Antibody Fv substitutions against a helix-turn-helix domain-containing protein

Target sequence: MASQHTTPRRKRRPDERPAPMRDAISYTLPDASRLSGLSVATLRRRAADGALRLFRCGGRTLADGASLRRMLGAE

Starting Fv: VH: QVQLQQSGAELAKPGASVNLSCKASGYTFTDFEMHWVKQRPGQGLEWIGYIDPYDGYASYNQQFKDKATLTADKSSSTAYMQLSRLTYEDSSVYYCARLYSYRSSSPDYNAVWGTGTTVTVSS VL: DVLMTQIPLSLPVSLGDQASISCRSSQNLFNPYYGSALEWYLQKPGQSPKLLIYKASNLVSGVPDRFSGSGSGTDFTLKISRVEAEDLGVYYCFQGLQLPATFGSGTKLEIK

Backbone model:
Amino acid sequence: MASQHTTPRRKRRPDERPAPMRDAISYTLPDASRLSGLSVATLRRRAADGALRLFRCGGRTLADGASLRRMLGAE
Amino acid sequence: QVQLQQSGAELAKPGASVNLSCKASGYTFTDFEMHWVKQRPGQGLEWIGYIDPYDGYASYNQQFKDKATLTADKSSSTAYMQLSRLTYEDSSVYYCARLYSYRSSSPDYNAVWGTGTTVTVSS
Amino acid sequence: DVLMTQIPLSLPVSLGDQASISCRSSQNLFNPYYGSALEWYLQKPGQSPKLLIYKASNLVSGVPDRFSGSGSGTDFTLKISRVEAEDLGVYYCFQGLQLPATFGSGTKLEIK
Repeated sequence: MASQHTTPRRKRRPDERPAPMRDAISYTLPDASRLSGLSVATLRRRAADGALRLFRCGGRTLADGASLRRMLGAE
Repeated sequence: QVQLQQSGAELAKPGASVNLSCKASGYTFTDFEMHWVKQRPGQGLEWIGYIDPYDGYASYNQQFKDKATLTADKSSSTAYMQLSRLTYEDSSVYYCARLYSYRSSSPDYNAVWGTGTTVTVSS
Repeated sequence: DVLMTQIPLSLPVSLGDQASISCRSSQNLFNPYYGSALEWYLQKPGQSPKLLIYKASNLVSGVPDRFSGSGSGTDFTLKISRVEAEDLGVYYCFQGLQLPATFGSGTKLEIK
């Protein structure tokens, strides 16, 4: 039997900086990079190609969640 | 507390360059764009551009793209703006700002502005 | 570019007056993710701008409730129900939805 070693993590509060939620409406570029495994530079290139939708939210650039999932083949 | 500490006043001659700095504290520097704004004496606010300190990507207002160069140093949590080929029209107060983020659930999503750096271009 | 037009440019008041400032954008500021992408700033003499209102109508924590924002699309209004001395300065509307980000020309609220 393979031994599974996981260090129990304390339950994180909903408002703390957890791993990005896979079903979010939008992502920051760092979180989109983290979720997708693609660099932020690659994400900006995919936006320039039209494969990923980016939009502005005040002083931030965000990736559309559905667009990111679609680009990755998850929808 | 979130603070943006800007460098001191600059006095320069026409044709010179100056470097302005904006040191961030109280939040994760690489999580937010850093924006720069110009204000001429007695005049309104003009947006210059922003830098994303996460990857160094910068975007500029077209009227400033040959004037301003934005950089960031992650290790010191400091954003920089170089103003080149100075003219009398560049005499202004220059602000750095972390603008409001509509998506953030962080307690730091309010806007924060630096105190401004006065640049005076004079013969 | 999104042009932000403010009216009036100067608004002389007596303390206790109601004040109303208009901002019109040349393009619709609606964002489907979070609504109206319109902010109001106050710059007091000798100070940096401070955000008062975001998403057209939401007060920043600590801003007195005598301030209110309204409007949508291209037409926005900031109101002060009873002007106090600490409210004097220059008010700017702002949009960061489309680059270049743009400010209105400003409205100077000053004593008659």

The site on this helix-turn-helix domain-containing protein centres on a strand-and-turn segment, F55 to D64, which includes R56, C57 and R60. Nearby are the loop around S26 and the helical residues P30, V40 and R44. Numbering is sequential along each chain, not by an antibody scheme. All structures and binding changes here are predictions, with nothing measured in the lab. Each round modifies the template, the best design so far.

Round 1. With heavy-chain R103Y/S104T, predicted binding goes down sharply. In the template, heavy-chain R103 hydrogen-bonds to target S26 and packs against L62, while heavy-chain S104 has no steady contact. The variant has no reliable pose, so neither substitution can be singled out.

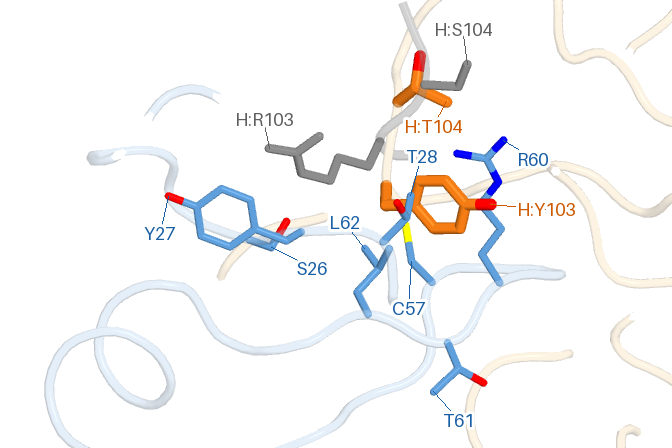
Heavy-chain R103Y/S104T overlaid on the template pose near target S26 and L62, with old side chains gray, new ones orange and target residues blue. Only one of the repeated predictions is pictured each time, with dashes for its possible hydrogen bonds; the text follows the consensus of the predictions, so the two can differ.

Round 2. With heavy-chain S101K and light-chain G96N in place, the binder is predicted to underperform the template. Heavy-chain S101 hydrogen-bonds to target R60, and the light-chain G96 backbone to target R56. The new placement is uncertain, but lysine could repel R60, and asparagine may crowd the space glycine leaves open.

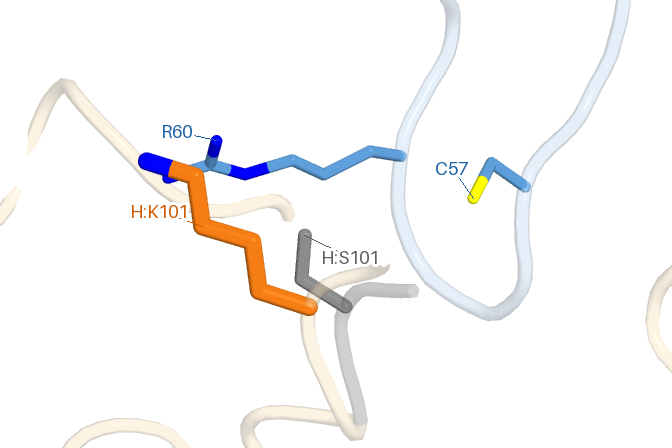
Heavy-chain S101K overlaid on the template pose near target C57 and R60.

Round 3. The substitutions are heavy-chain D55V and light-chain G96Y, and the predicted outcome is a steep decline. Heavy-chain D55 packs on target V40 and forms a salt bridge with R44, which valine cannot do. Tyrosine adds bulk near target R56. Either could explain why no dependable pose emerges.

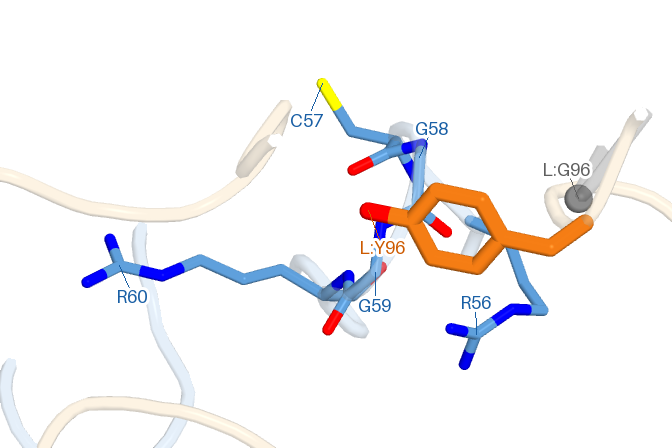
Light-chain G96Y overlaid on the template pose near target R56 to R60.

Round 4. Heavy-chain D55N alone looks like a large step backward in the prediction. Asparagine keeps roughly the shape of aspartate but drops its charge, and the pose is again unresolved. Together with round 3, this suggests that the salt bridge to target R44 matters.

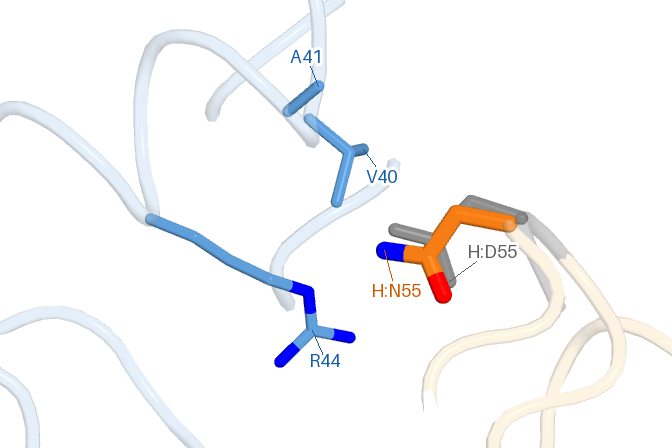
Heavy-chain D55N overlaid on the template pose near target V40, A41 and R44.

Round 5. As a result of heavy-chain S104T and light-chain A37L, predicted affinity is gained. Light-chain L37 packs against target C57, where alanine had no steady contact, while heavy-chain T104 stays out of contact. The pose shifts: heavy-chain R103 loses target L62 and the S26 backbone, and light-chain N31 loses the target R56 backbone. New hydrophobic packing is a plausible cause of the gain, though it is not tested alone. Both substitutions enter the template.

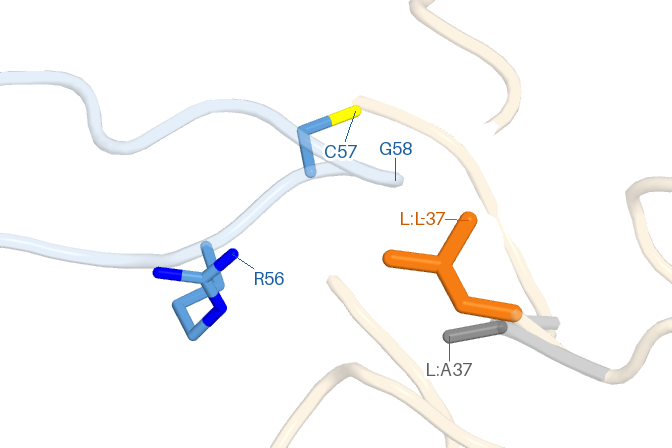
Light-chain A37L near target R56, C57 and G58, with the old binder overlaid on the new pose.

Round 6. After heavy-chain D31S/Y109W, modelled binding moves downward. Heavy-chain D31 hydrogen-bonds to target R60 through its backbone, which serine could also do, and heavy-chain Y109 has no steady contact. The variant cannot be placed reliably, and the old contacts do not explain why.

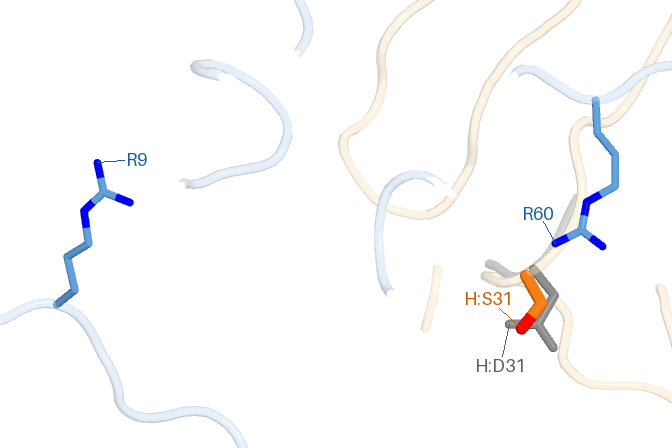
Heavy-chain D31S near target R9 and R60.

Round 7. With heavy-chain E33Y/P107N, predicted binding drops a long way. Heavy-chain E33 forms a salt bridge with target R56, packs on R60 and hydrogen-bonds to the backbone and side chain of T61. A bulky, neutral tyrosine is unlikely to reproduce that network. Heavy-chain P107 has no steady contact but may shape its loop, and without a trustworthy pose both remain suspects.

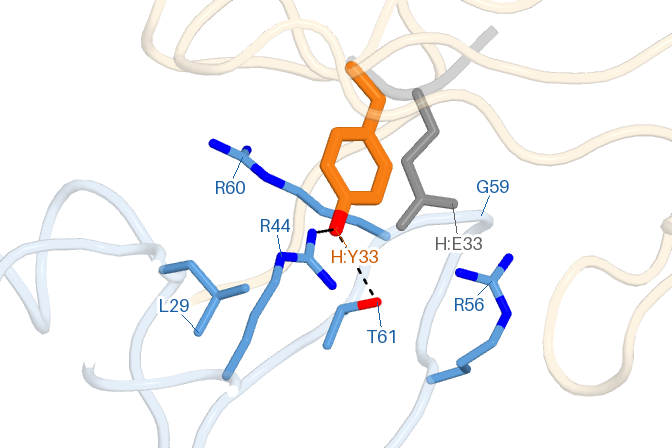
Heavy-chain E33Y near target R56, R60 and T61.

Round 8. With heavy-chain D52F in place, the binder is predicted to outbind the template. It gives up a salt bridge to target R44 and packs a ring against target P30. Aromatic rings sit well on proline, and heavy-chain D55 remains available to R44, which may make this charge expendable. D52F enters the template.

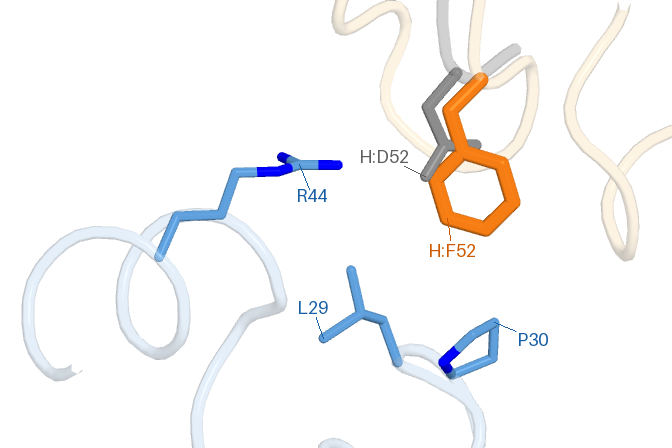
Heavy-chain D52F near target L29, P30 and R44.

Round 9. The substitutions are heavy-chain S101R and light-chain Y34K, and the predicted outcome is a severe decline. Heavy-chain S101 lies against target R60, so arginine would bring like charges together. Light-chain Y34 hydrogen-bonds to target S26 and covers F55, C57 and L62, a hydrophobic patch that probably suits lysine poorly. No firm pose is available to separate the effects.

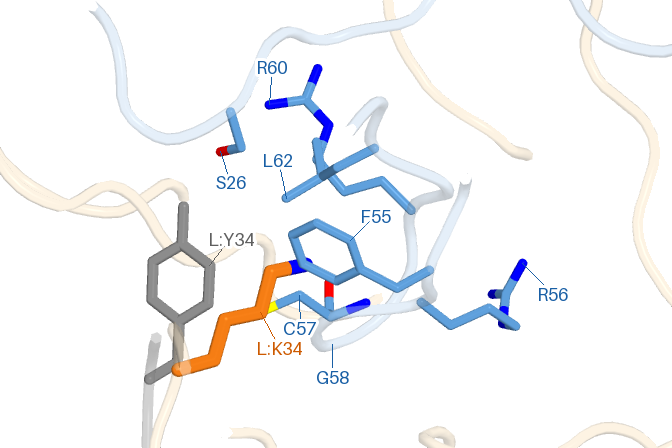
Light-chain Y34K overlaid on the template pose near target S26, F55, C57 and L62.

Round 10. Heavy-chain F52W/Y102V looks like a major step backward in the model. Tryptophan keeps target P30 and adds L29, while valine keeps C57 but loses the backbone hydrogen bond to R60. Heavy-chain E33 gains contact with target G59 but loses a hydrogen bond to T61. Heavy-chain F32 also leaves target R60, and heavy-chain Y54 leaves V40. The larger ring may displace its neighbours, or valine may support its loop less well.

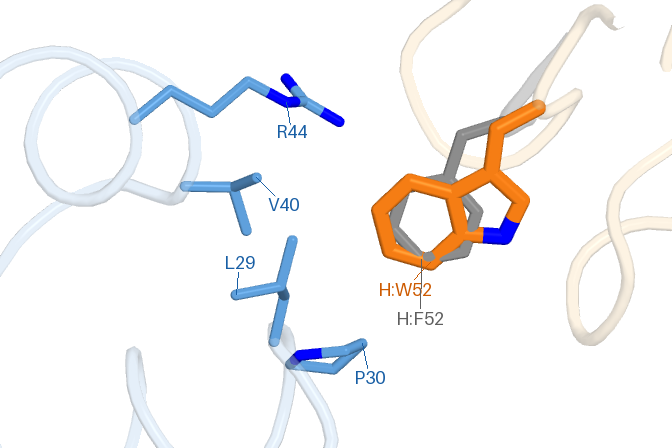
Heavy-chain F52W near target L29, P30, V40 and R44.

Round 11. As a result of light-chain Y34D, predicted affinity is lost. Aspartate still touches target C57 but gives up S26, F55 and L62. Light-chain N31 regains the target R56 backbone, while light-chain Y33 loses packing on D64. As with lysine, a charged side chain seems a poor replacement for the ring on this patch.

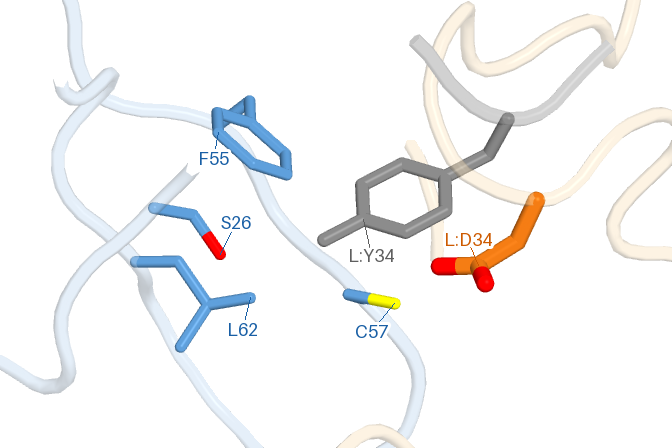
Light-chain Y34D near target S26, F55, C57 and L62.

Round 12. After heavy-chain S101D/R103Y, modelled binding moves upward. Aspartate adds a salt bridge to target R60, consistent with the declines when lysine or arginine sits here. Heavy-chain R103 only grazes R60 by now, whereas tyrosine packs on target Y27, T28, R60 and L62. The gain comes despite lost hydrogen bonds from heavy-chain E33 to target T61 and heavy-chain Y100 to target G59. R103Y was also part of the decline in round 1, so its value may depend on D101 or on the shifted pose. Both substitutions enter the template.

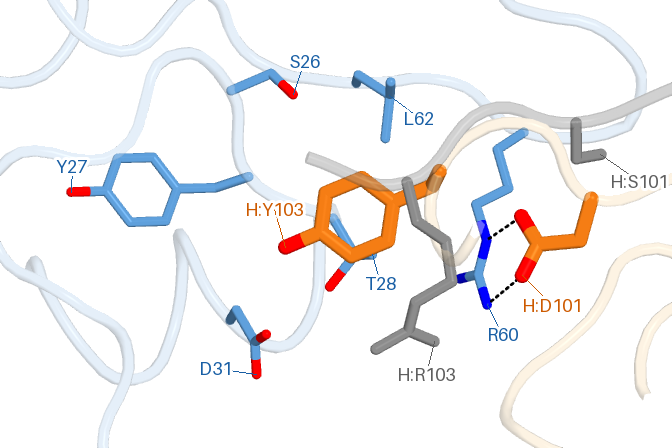
Heavy-chain S101D/R103Y near target Y27, T28, R60 and L62.

Round 13. With heavy-chain D31S alone, predicted binding stays about level. Serine keeps the backbone hydrogen bond to target R60 and gives up a salt bridge to R17, which appears dispensable. Light-chain N31 and Y33 pick up packing on target F55 and D64, respectively. This points toward Y109W as the problem in round 6, although the template differed. The substitution is not kept.

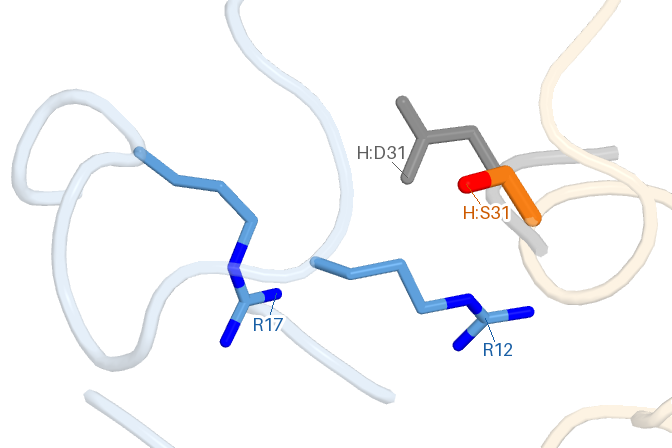
Heavy-chain D31S near target R12 and R17.

Round 14. With heavy-chain F32Y/Y109S in place, the binder is predicted to roughly match the template. Tyrosine keeps the packing on target R60 and adds a hydrogen bond, while serine stays out of contact. Hydrogen bonds also return from heavy-chain E33 to target T61 and light-chain G96 to target R56. The extra bonds bring no evident benefit, and the template is unchanged.

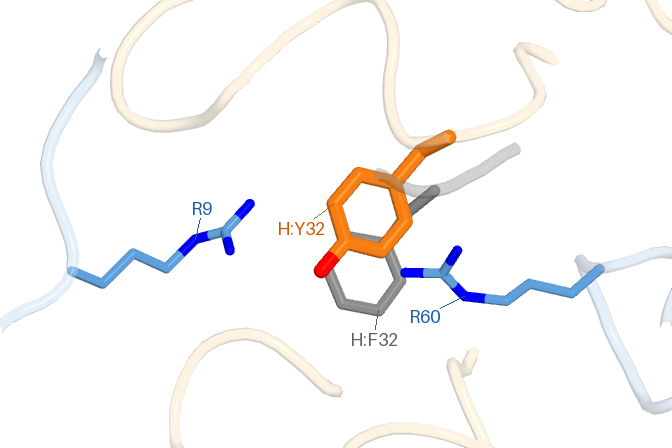
Heavy-chain F32Y near target R9 and R60.

Round 15. The substitution is light-chain A101L, and the predicted outcome is an improvement. Alanine has no steady contact, whereas leucine packs on target R56, probably along the nonpolar part of its side chain. The pose shifts, adding hydrogen bonds from heavy-chain Y50 to target R56 and heavy-chain E33 to target T61, while heavy-chain Y103 leaves target R60. The gain may reflect both the packing and this reseating. A101L is kept.

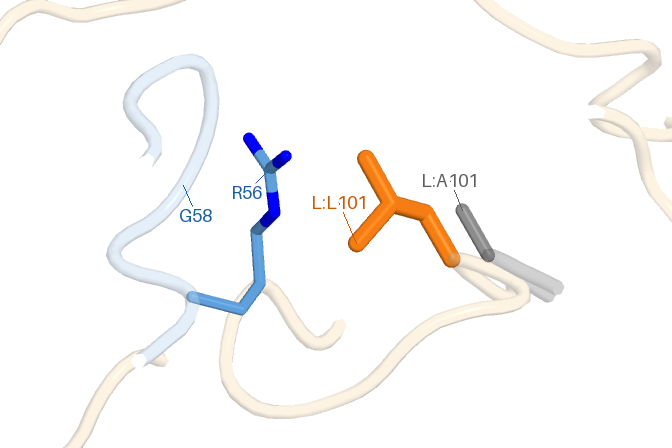
Light-chain A101L near target R56 and G58.

The best design carries heavy-chain D52F/S101D/R103Y/S104T and light-chain A37L/A101L. Its interface is modelled with confidence, and its predicted binding is far better than at the start.

Final Fv: VH: QVQLQQSGAELAKPGASVNLSCKASGYTFTDFEMHWVKQRPGQGLEWIGYIFPYDGYASYNQQFKDKATLTADKSSSTAYMQLSRLTYEDSSVYYCARLYDYYTSSPDYNAVWGTGTTVTVSS VL: DVLMTQIPLSLPVSLGDQASISCRSSQNLFNPYYGSLLEWYLQKPGQSPKLLIYKASNLVSGVPDRFSGSGSGTDFTLKISRVEAEDLGVYYCFQGLQLPLTFGSGTKLEIK

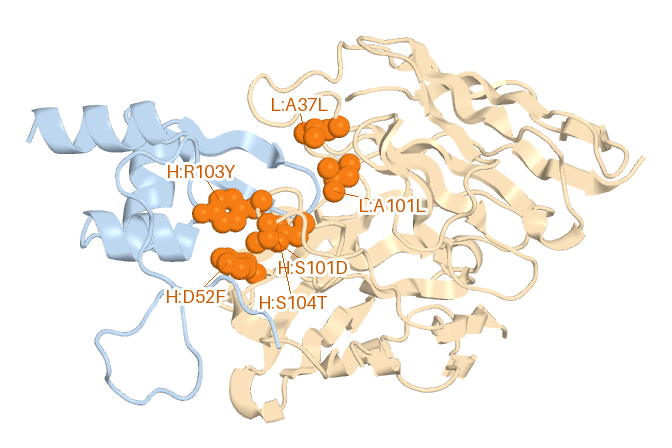
The whole final complex, with the target pale blue, the binder pale orange and side chains that differ from the start as orange spheres.

The predictions favor acidic partners for the target's central arginines: heavy-chain E33 for R56, D55 for R44 and D101 for R60. D55 has the most direct support, since the others change only alongside a second substitution. Acid is not needed everywhere, as heavy-chain position 31 tolerates serine and position 52 does better with phenylalanine on target P30.

Around those charges, the predictions favor aromatic and hydrophobic cover. Light-chain Y34 lies across target F55, C57 and L62, and heavy-chain Y103 across Y27, T28 and L62. Light-chain L37 and L101 reach target C57 and R56, where alanines make no steady contact.

The predictions argue against neutralizing heavy-chain D55 or putting a charge at light-chain position 34. On the weaker evidence of paired substitutions, they also disfavor a basic residue at heavy-chain position 101, a side chain at light-chain G96, and heavy-chain E33Y or F52W/Y102V.